# Designing a minibinder against a Chitiniphilus SRPBCC domain-containing protein

The target is an SRPBCC domain-containing protein from Chitiniphilus.

Target sequence: MNTDSDFVITRLLDAPRALVWQVHSDPAHLARWWGPKGCAIDVAKLDFTPGGLFHYAMRWQEQPPIWGRFVYREIEAPRHMVYVNSFADAQGGIVRNPWSATWPLEMLTTLTLEEEGAQTRLTIRSSPLTADEEEIRTFVAGHKSMEQGFSGTIEQLSDYLASLPRGA

Starting binder sequence: MSEEAESALQMFEFFRNIIEYRAENGDLSEDEAKEELEENEEYFRNFFKNLGDEEIFEEFLRRR

In silico complex, binder last:
Amino acid sequence: MNTDSDFVITRLLDAPRALVWQVHSDPAHLARWWGPKGCAIDVAKLDFTPGGLFHYAMRWQEQPPIWGRFVYREIEAPRHMVYVNSFADAQGGIVRNPWSATWPLEMLTTLTLEEEGAQTRLTIRSSPLTADEEEIRTFVAGHKSMEQGFSGTIEQLSDYLASLPRGA
Amino acid sequence: MSEEAESALQMFEFFRNIIEYRAENGDLSEDEAKEELEENEEYFRNFFKNLGDEEIFEEFLRRR
């Protein structure tokens, strides 16, 4: 497995691993934190099982929505999941990125959660699933932008986790 | 600036940076890069117009 083109981000979350996992596996939670800052998220489907589909819409006021999807390959609660992600149409079919003709069609993404005391270390690793040389170069050119985007989403996750009760 | 405008600017920059990187590395000719940059700008200008925030986008473009 070649990792030279892989994107990797890791962040420490001030929440127990079980809670971090719970907010990834429940559509009501995902709707509160997933996606770009400032974008409302509608979860059209979440089948959180191997082979299942996560299908969601990113909404801005007065815009047509932009759809995304994951198809899960592995789910090992509460520590590990692997999924194939892409842009989507409203029916859940795969579509290309609407802004770049050479962005990879599909990416393979691994998410891991490791306990560090009462905190959780989140690591996301993403790579083009099947891509020609130009698509790989586009993906590598996008690493800095992906870090900015994932950092924004992870900040929403952290804020959301902080808003949740930690027991009675 | 609204969080919607901020997220739209981040998306605009995401793909502009990719186009510029590809041009710098010889993956796009100067003319191809110009065309792709103009298409990206046109798409996001319309996006911001629909948000009611077109002036925010135009000011951002002026600050490059």

All structures and binding effects described here are inferred by computation, and none has been measured.

## R64N

Q: What happens when the binder's last residue, R64, becomes asparagine?

A: The prediction is essentially unchanged, so the starting design remains the reference, the best design so far. The replacement removes a positive side chain from the terminal loop. Neither sequence can be placed reliably on the target, which leaves no contacts to compare.

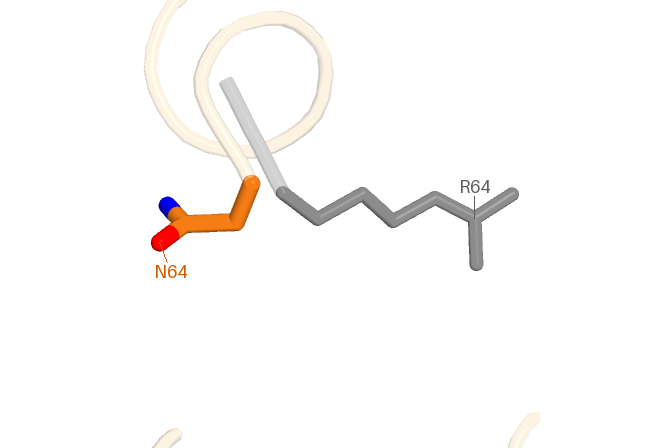
R64N is shown with no target residue near enough to draw; close-ups use gray for the old side chain, orange for the new and blue for the target. Throughout, dashed lines are the polar contacts of just the one model drawn; a bond that most other predictions lack is treated as absent in the text.

## F14E

Q: How does the binder respond to glutamate in place of F14, in helix 1?

A: Predicted binding is weaker, and F14 stays. An aromatic ring gives way to a negative charge, which is generally costly to bury. That may be the trouble here, but the binding mode is uncertain both before and after, so contacts cannot confirm it.

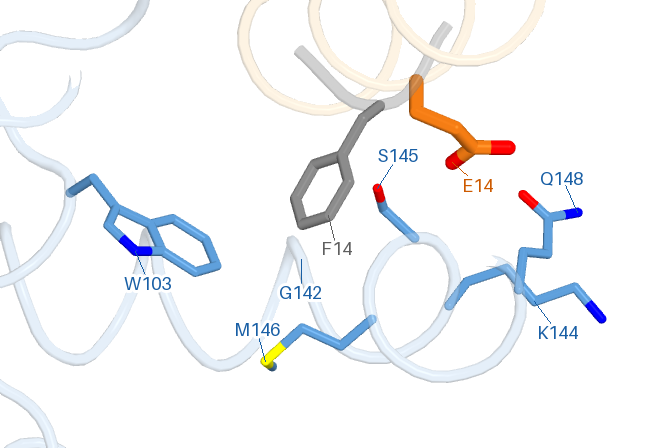
F14E is shown with target residues W103, G142, K144, S145, M146 and Q148.

## M11I

Q: What does isoleucine do in place of M11, also in helix 1?

A: This variant comes out ahead in the prediction and becomes the reference. The binder now has a well-defined position on the target, with I11 resting against the target's W60 and W99. Isoleucine is hydrophobic like methionine, but branched and less flexible, and it plausibly offers those tryptophan rings a firmer surface.

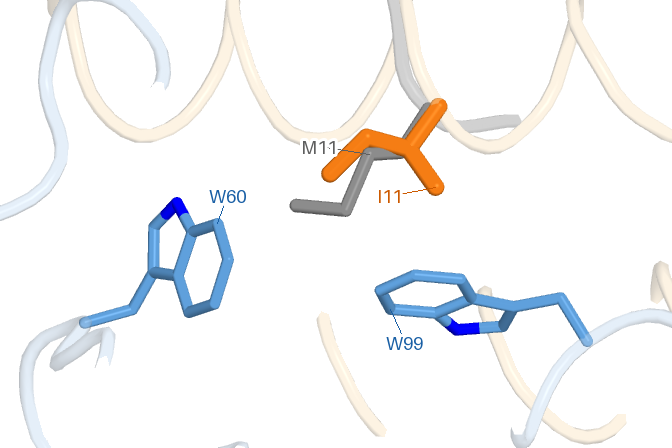
M11I is shown with target residues W60 and W99.

## L51V

Q: What follows from shortening L51, in the binder's helix 2, to valine?

A: Predicted affinity falls, and leucine is retained. L51 lies against the target's Q61, whereas valine only grazes it. The hydrogen bond from binder S7 to target W60 also disappears. Leucine's extra reach seems to help seat the binder against this loop.

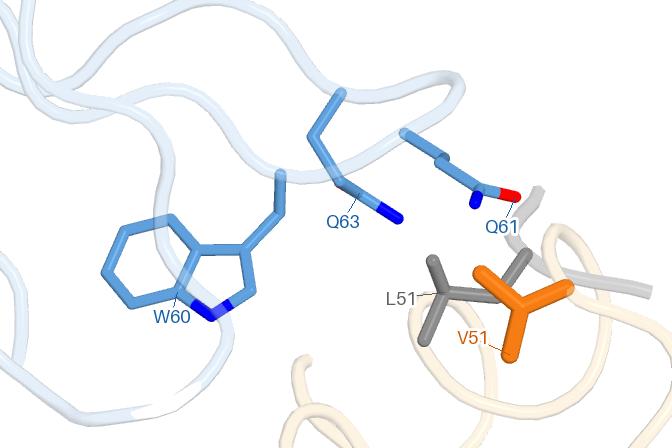
L51V is shown with target residues W60, Q61 and Q63.

## F15Y

Q: What is the effect of adding a hydroxyl to F15 in helix 1, making it tyrosine?

A: The variant scores below the reference in the prediction and is set aside. F15 nestles against the target's W99, S100 and W103. Tyrosine keeps W99 and S100, and both touches and hydrogen-bonds to target N97, but it loses W103. Binder E4 also comes away from target Q61. The new hydrogen bond apparently does not repay the lost packing.

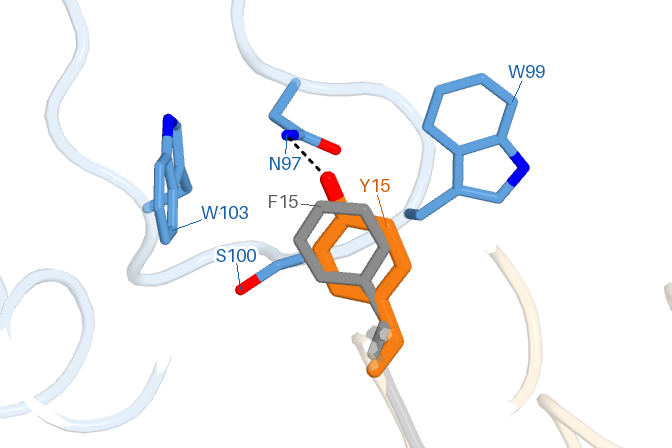
F15Y is shown with target residues N97, W99, S100 and W103.

## N17Y and F44Y

Q: How does the binder fare with tyrosines replacing both N17 in helix 1 and F44 in helix 2?

A: Predicted binding is much weaker, and neither replacement is kept. In the reference, N17 just brushes the target's S145, while F44 sits against its W99. The variant has no dependable placement at all. Added bulk at 17 or a buried hydroxyl at 44 could be responsible, but their effects cannot be separated.

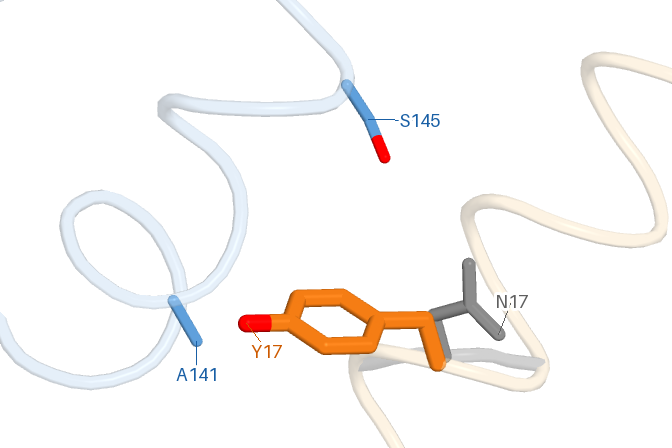
N17Y is shown with target residues A141 and S145, with the variant laid onto the earlier design's pose.

## E4A

Q: What comes of trimming E4, near the start of helix 1, to alanine?

A: Predicted affinity rises, making this the new reference. E4 lies along the target's W60 and Q61 and hydrogen-bonds to the Q61 backbone. Alanine only skims those residues and target K37 and G38, but binder L51 now reaches W60. Removing a long, charged side chain may let the surfaces settle together, which could outweigh the lost hydrogen bond.

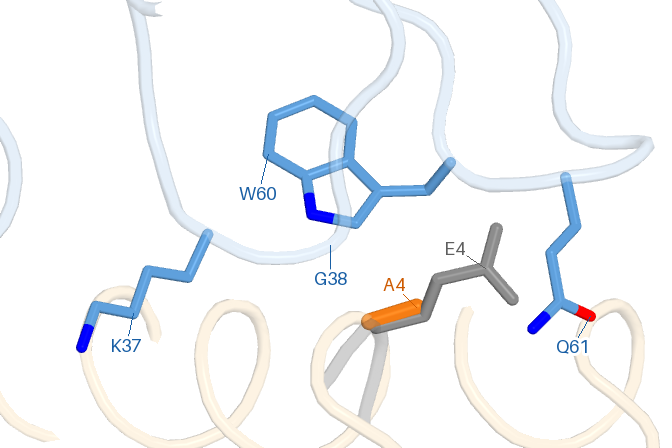
E4A is shown with target residues K37, G38, W60 and Q61.

## F14L

Q: What happens when F14 in helix 1 becomes leucine?

A: The variant comes out far behind in the prediction, so F14 stays. Its ring spans the target's W103, G142, S145 and M146, of which leucine keeps only S145. Binder I18 loses contact with target G142 as well. Taken with F14E, this suggests that the site needs a broad, flat ring and that hydrophobicity alone is insufficient.

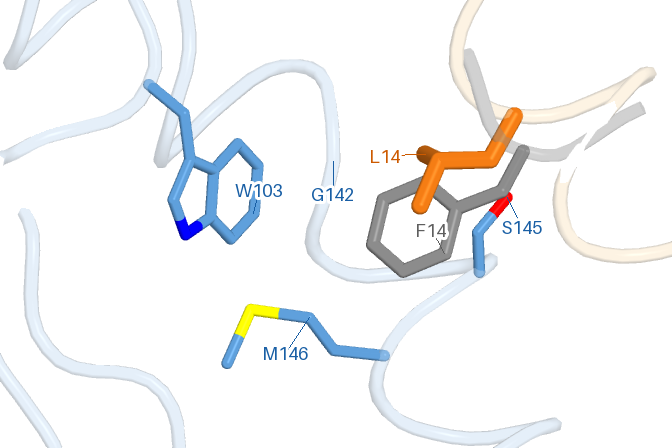
F14L is shown with target residues W103, G142, S145 and M146.

## D53M

Q: How does methionine compare with D53, in the binder's helix 3?

A: Predicted binding is stronger, and D53M joins the reference. Aspartate has no lasting contact with the target, and methionine only brushes its Q61. Meanwhile binder F14 loses target G142, and binder I18 loses target T138. These contacts do not explain the gain. Removing a charge or altering the binder's own packing might contribute.

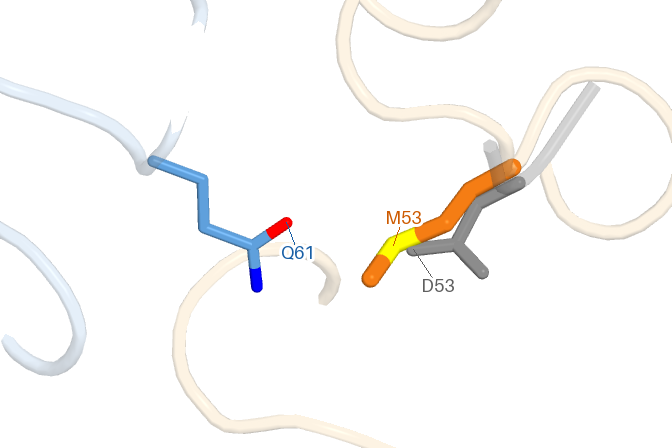
D53M is shown with target residue Q61.

## Y21E

Q: What does exchanging Y21 in helix 1 for glutamate do?

A: Predicted affinity holds about level, and the reference keeps Y21. Either side chain leans on the target's A141, so that contact does not seem to require a ring. Elsewhere, binder E3 and S7 meet target G38 and binder L51 meets target Q63, while S7 loses its hydrogen bond to the backbone of target K37. These shifts may roughly cancel.

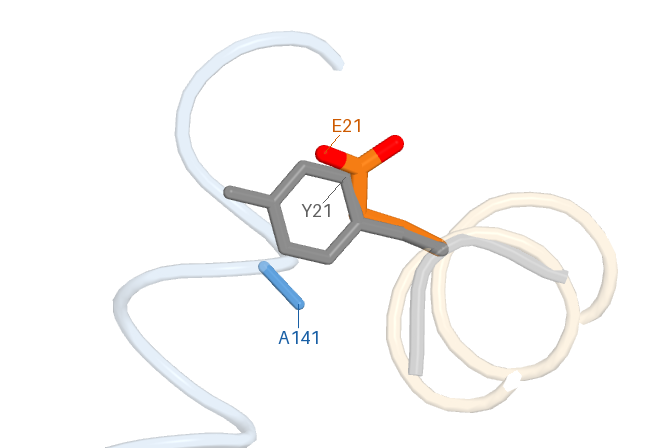
Y21E is shown with target residue A141.

## F15N

Q: What is the result of placing asparagine at binder position 15?

A: Predicted affinity falls steeply, and the replacement is dropped. In this reference, F15 touches the target's N97, W99, S100 and W103, while the small, polar asparagine reaches only W99.

The changes spread along the binder: S7 loses its hydrogen bond to target W60, F14 leaves target M146, and I18 leaves target W103. F14 and I18 pick up target G142 and T138, respectively, but binder D27 ends up near target E134, another negative charge. The ring at 15 appears to hold the surrounding interface in register.

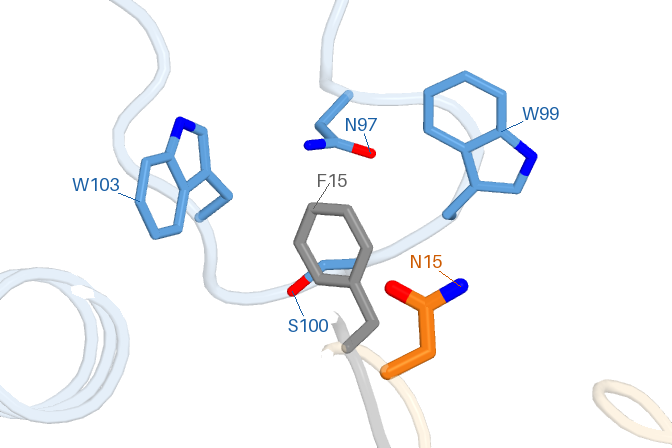
F15N is shown with target residues N97, W99, S100 and W103.

## A8G and I18V

Q: What happens when two helix 1 residues shrink together, A8 to glycine and I18 to valine?

A: The variant scores above the reference in the prediction, and both replacements are carried forward. A8 makes glancing contact with the target's W60, and glycine makes no steady contact. I18 touches target W103, A141 and G142, while valine keeps only A141.

Their neighbors gain, however: binder A4 now packs against target W60, binder S7 against target G38, and binder R22 against target A141. Less bulk may let the helix lie closer, although neither replacement can be credited alone.

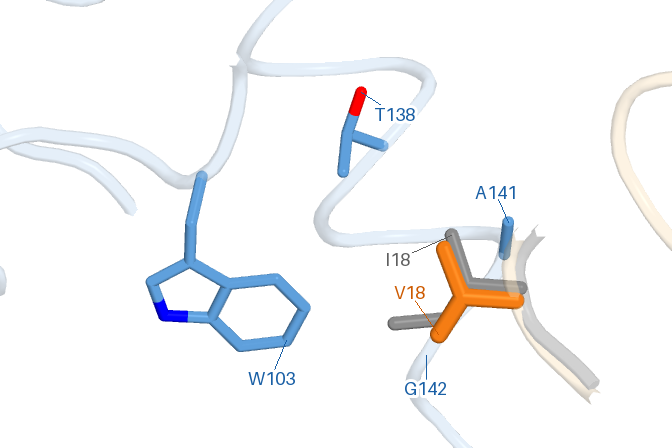
I18V is shown with target residues W103, T138, A141 and G142.

## Q10E

Q: What is the effect of turning Q10 in helix 1 into glutamate?

A: The prediction hardly moves, and Q10 remains. Glutamine only grazes the target's K37. A negative charge might be expected to pair with that lysine, but glutamate forms no lasting contact with the target. A nearby opposite charge does not guarantee a salt bridge.

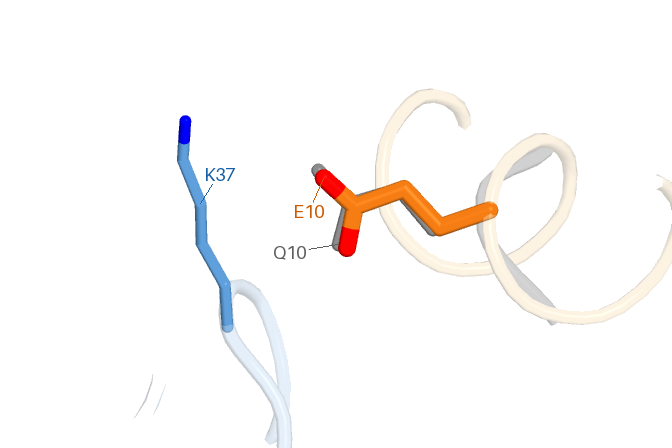
Q10E is shown with target residue K37.

## F15W

Q: How does tryptophan fare at binder position 15?

A: Predicted binding is about as strong as before, so the reference keeps phenylalanine. Tryptophan preserves the contacts with the target's W99, S100 and W103 and adds N97. Unlike tyrosine and asparagine, it holds on to W103, which may be why it is tolerated. Its extra surface brings no clear benefit.

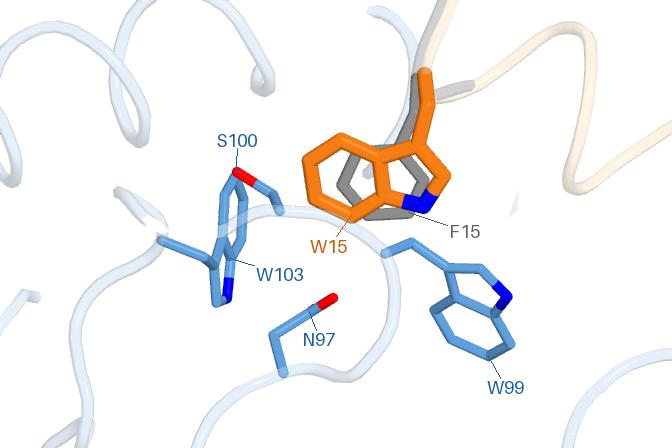
F15W is shown with target residues N97, W99, S100 and W103.

## N25D

Q: What follows when N25, late in helix 1, becomes aspartate?

A: The variant ties with the reference in the prediction, or nearly so, and is not adopted. Neither side chain steadily engages the target. The added negative charge probably faces solvent, where it has little bearing on the interface.

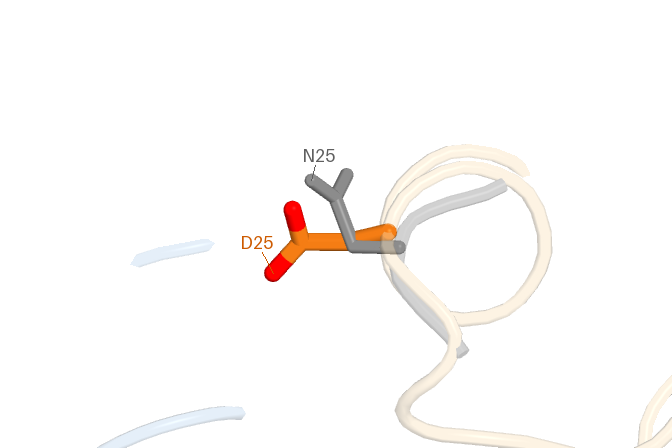
N25D is shown with no target residue near enough to draw.

## F15V

Q: What does valine do in place of the binder's F15?

A: Predicted binding is far weaker, and F15 stays. Valine retains the target's W99 but loses S100 and W103. Binder A4, S7 and F14 also part from target W60, G38 and M146, respectively. New contacts from binder F14, V18 and Y21 to target G142, T138 and R137 do not compensate. Since nonpolar valine and polar asparagine both fare so poorly, the likely problem is too little size and ring surface to reach W103.

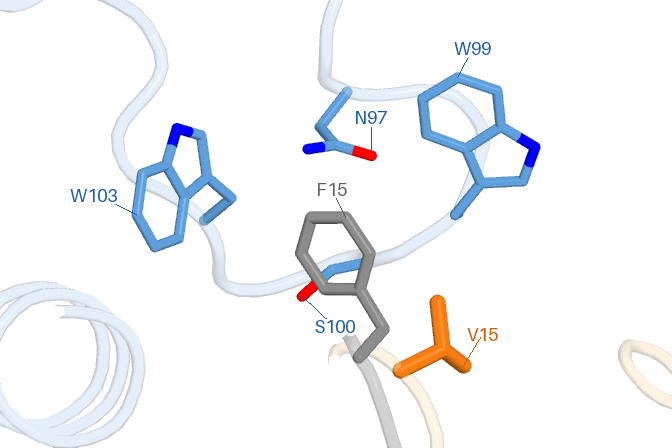
F15V is shown with target residues N97, W99, S100 and W103.

## Y43L

Q: What happens when Y43 in helix 2 becomes leucine?

A: Predicted affinity is little changed, and the reference keeps Y43. Tyrosine both rests against the target's W99 and hydrogen-bonds to it, while leucine supplies only the packing. Covering the tryptophan seems to matter more here than the hydrogen bond.

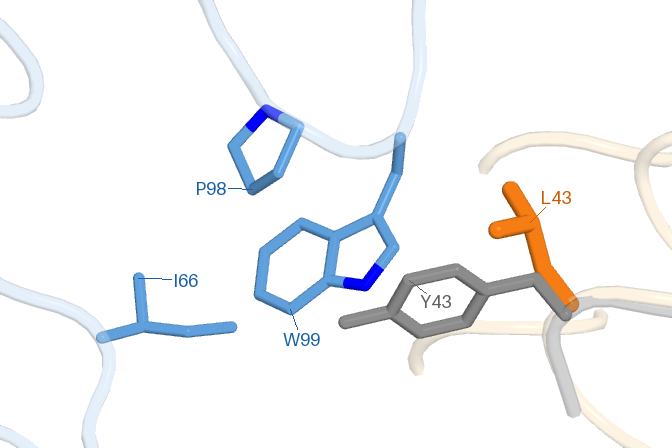
Y43L is shown with target residues I66, P98 and W99.

## The final design

The best design carries E4A, A8G, M11I, I18V and D53M. It comes out far ahead of the start in the prediction, and its interface is modelled with confidence.

Final binder sequence: MSEAAESGLQIFEFFRNVIEYRAENGDLSEDEAKEELEENEEYFRNFFKNLGMEEIFEEFLRRR

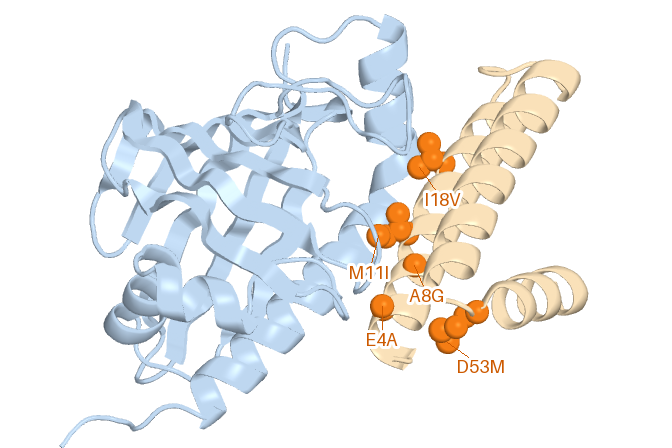
The final complex is shown with the target in pale blue, the binder in pale orange, and side chains that differ from the start as orange spheres.

## What this target wants from a binder

The predictions favor a hydrophobic face that covers the target's W60, W99 and W103. On binder helix 1, that means isoleucine at 11 against W60 and W99, phenylalanine at 14 against W103, S145 and M146, and phenylalanine or tryptophan at 15 against W99, S100 and W103. Helix 2 adds F44 and either tyrosine or leucine at 43 against target W99, F47 against target W60 and Q63, and L51 against target Q61.

Around this core, the predictions favor small side chains: alanine at binder position 4, and glycine at 8 with valine at 18 as a pair. Methionine is preferred to aspartate at 53, for unclear reasons.

Polar contacts border the modelled interface. Binder S7 hydrogen-bonds to target W60 and the K37 backbone, and binder N50 to target Q63. Binder R22 hydrogen-bonds to target T102 and forms a salt bridge with E134, while binder D27 pairs with target R137. None of these binder residues is tested by replacement, so their individual worth is unknown.

The predictions argue against giving up the ring at binder position 14 or 15, putting tyrosine at 15, shortening L51 to valine, or combining tyrosines at 17 and 44. Adding a negative charge at 10, 21 or 25 makes little predicted difference.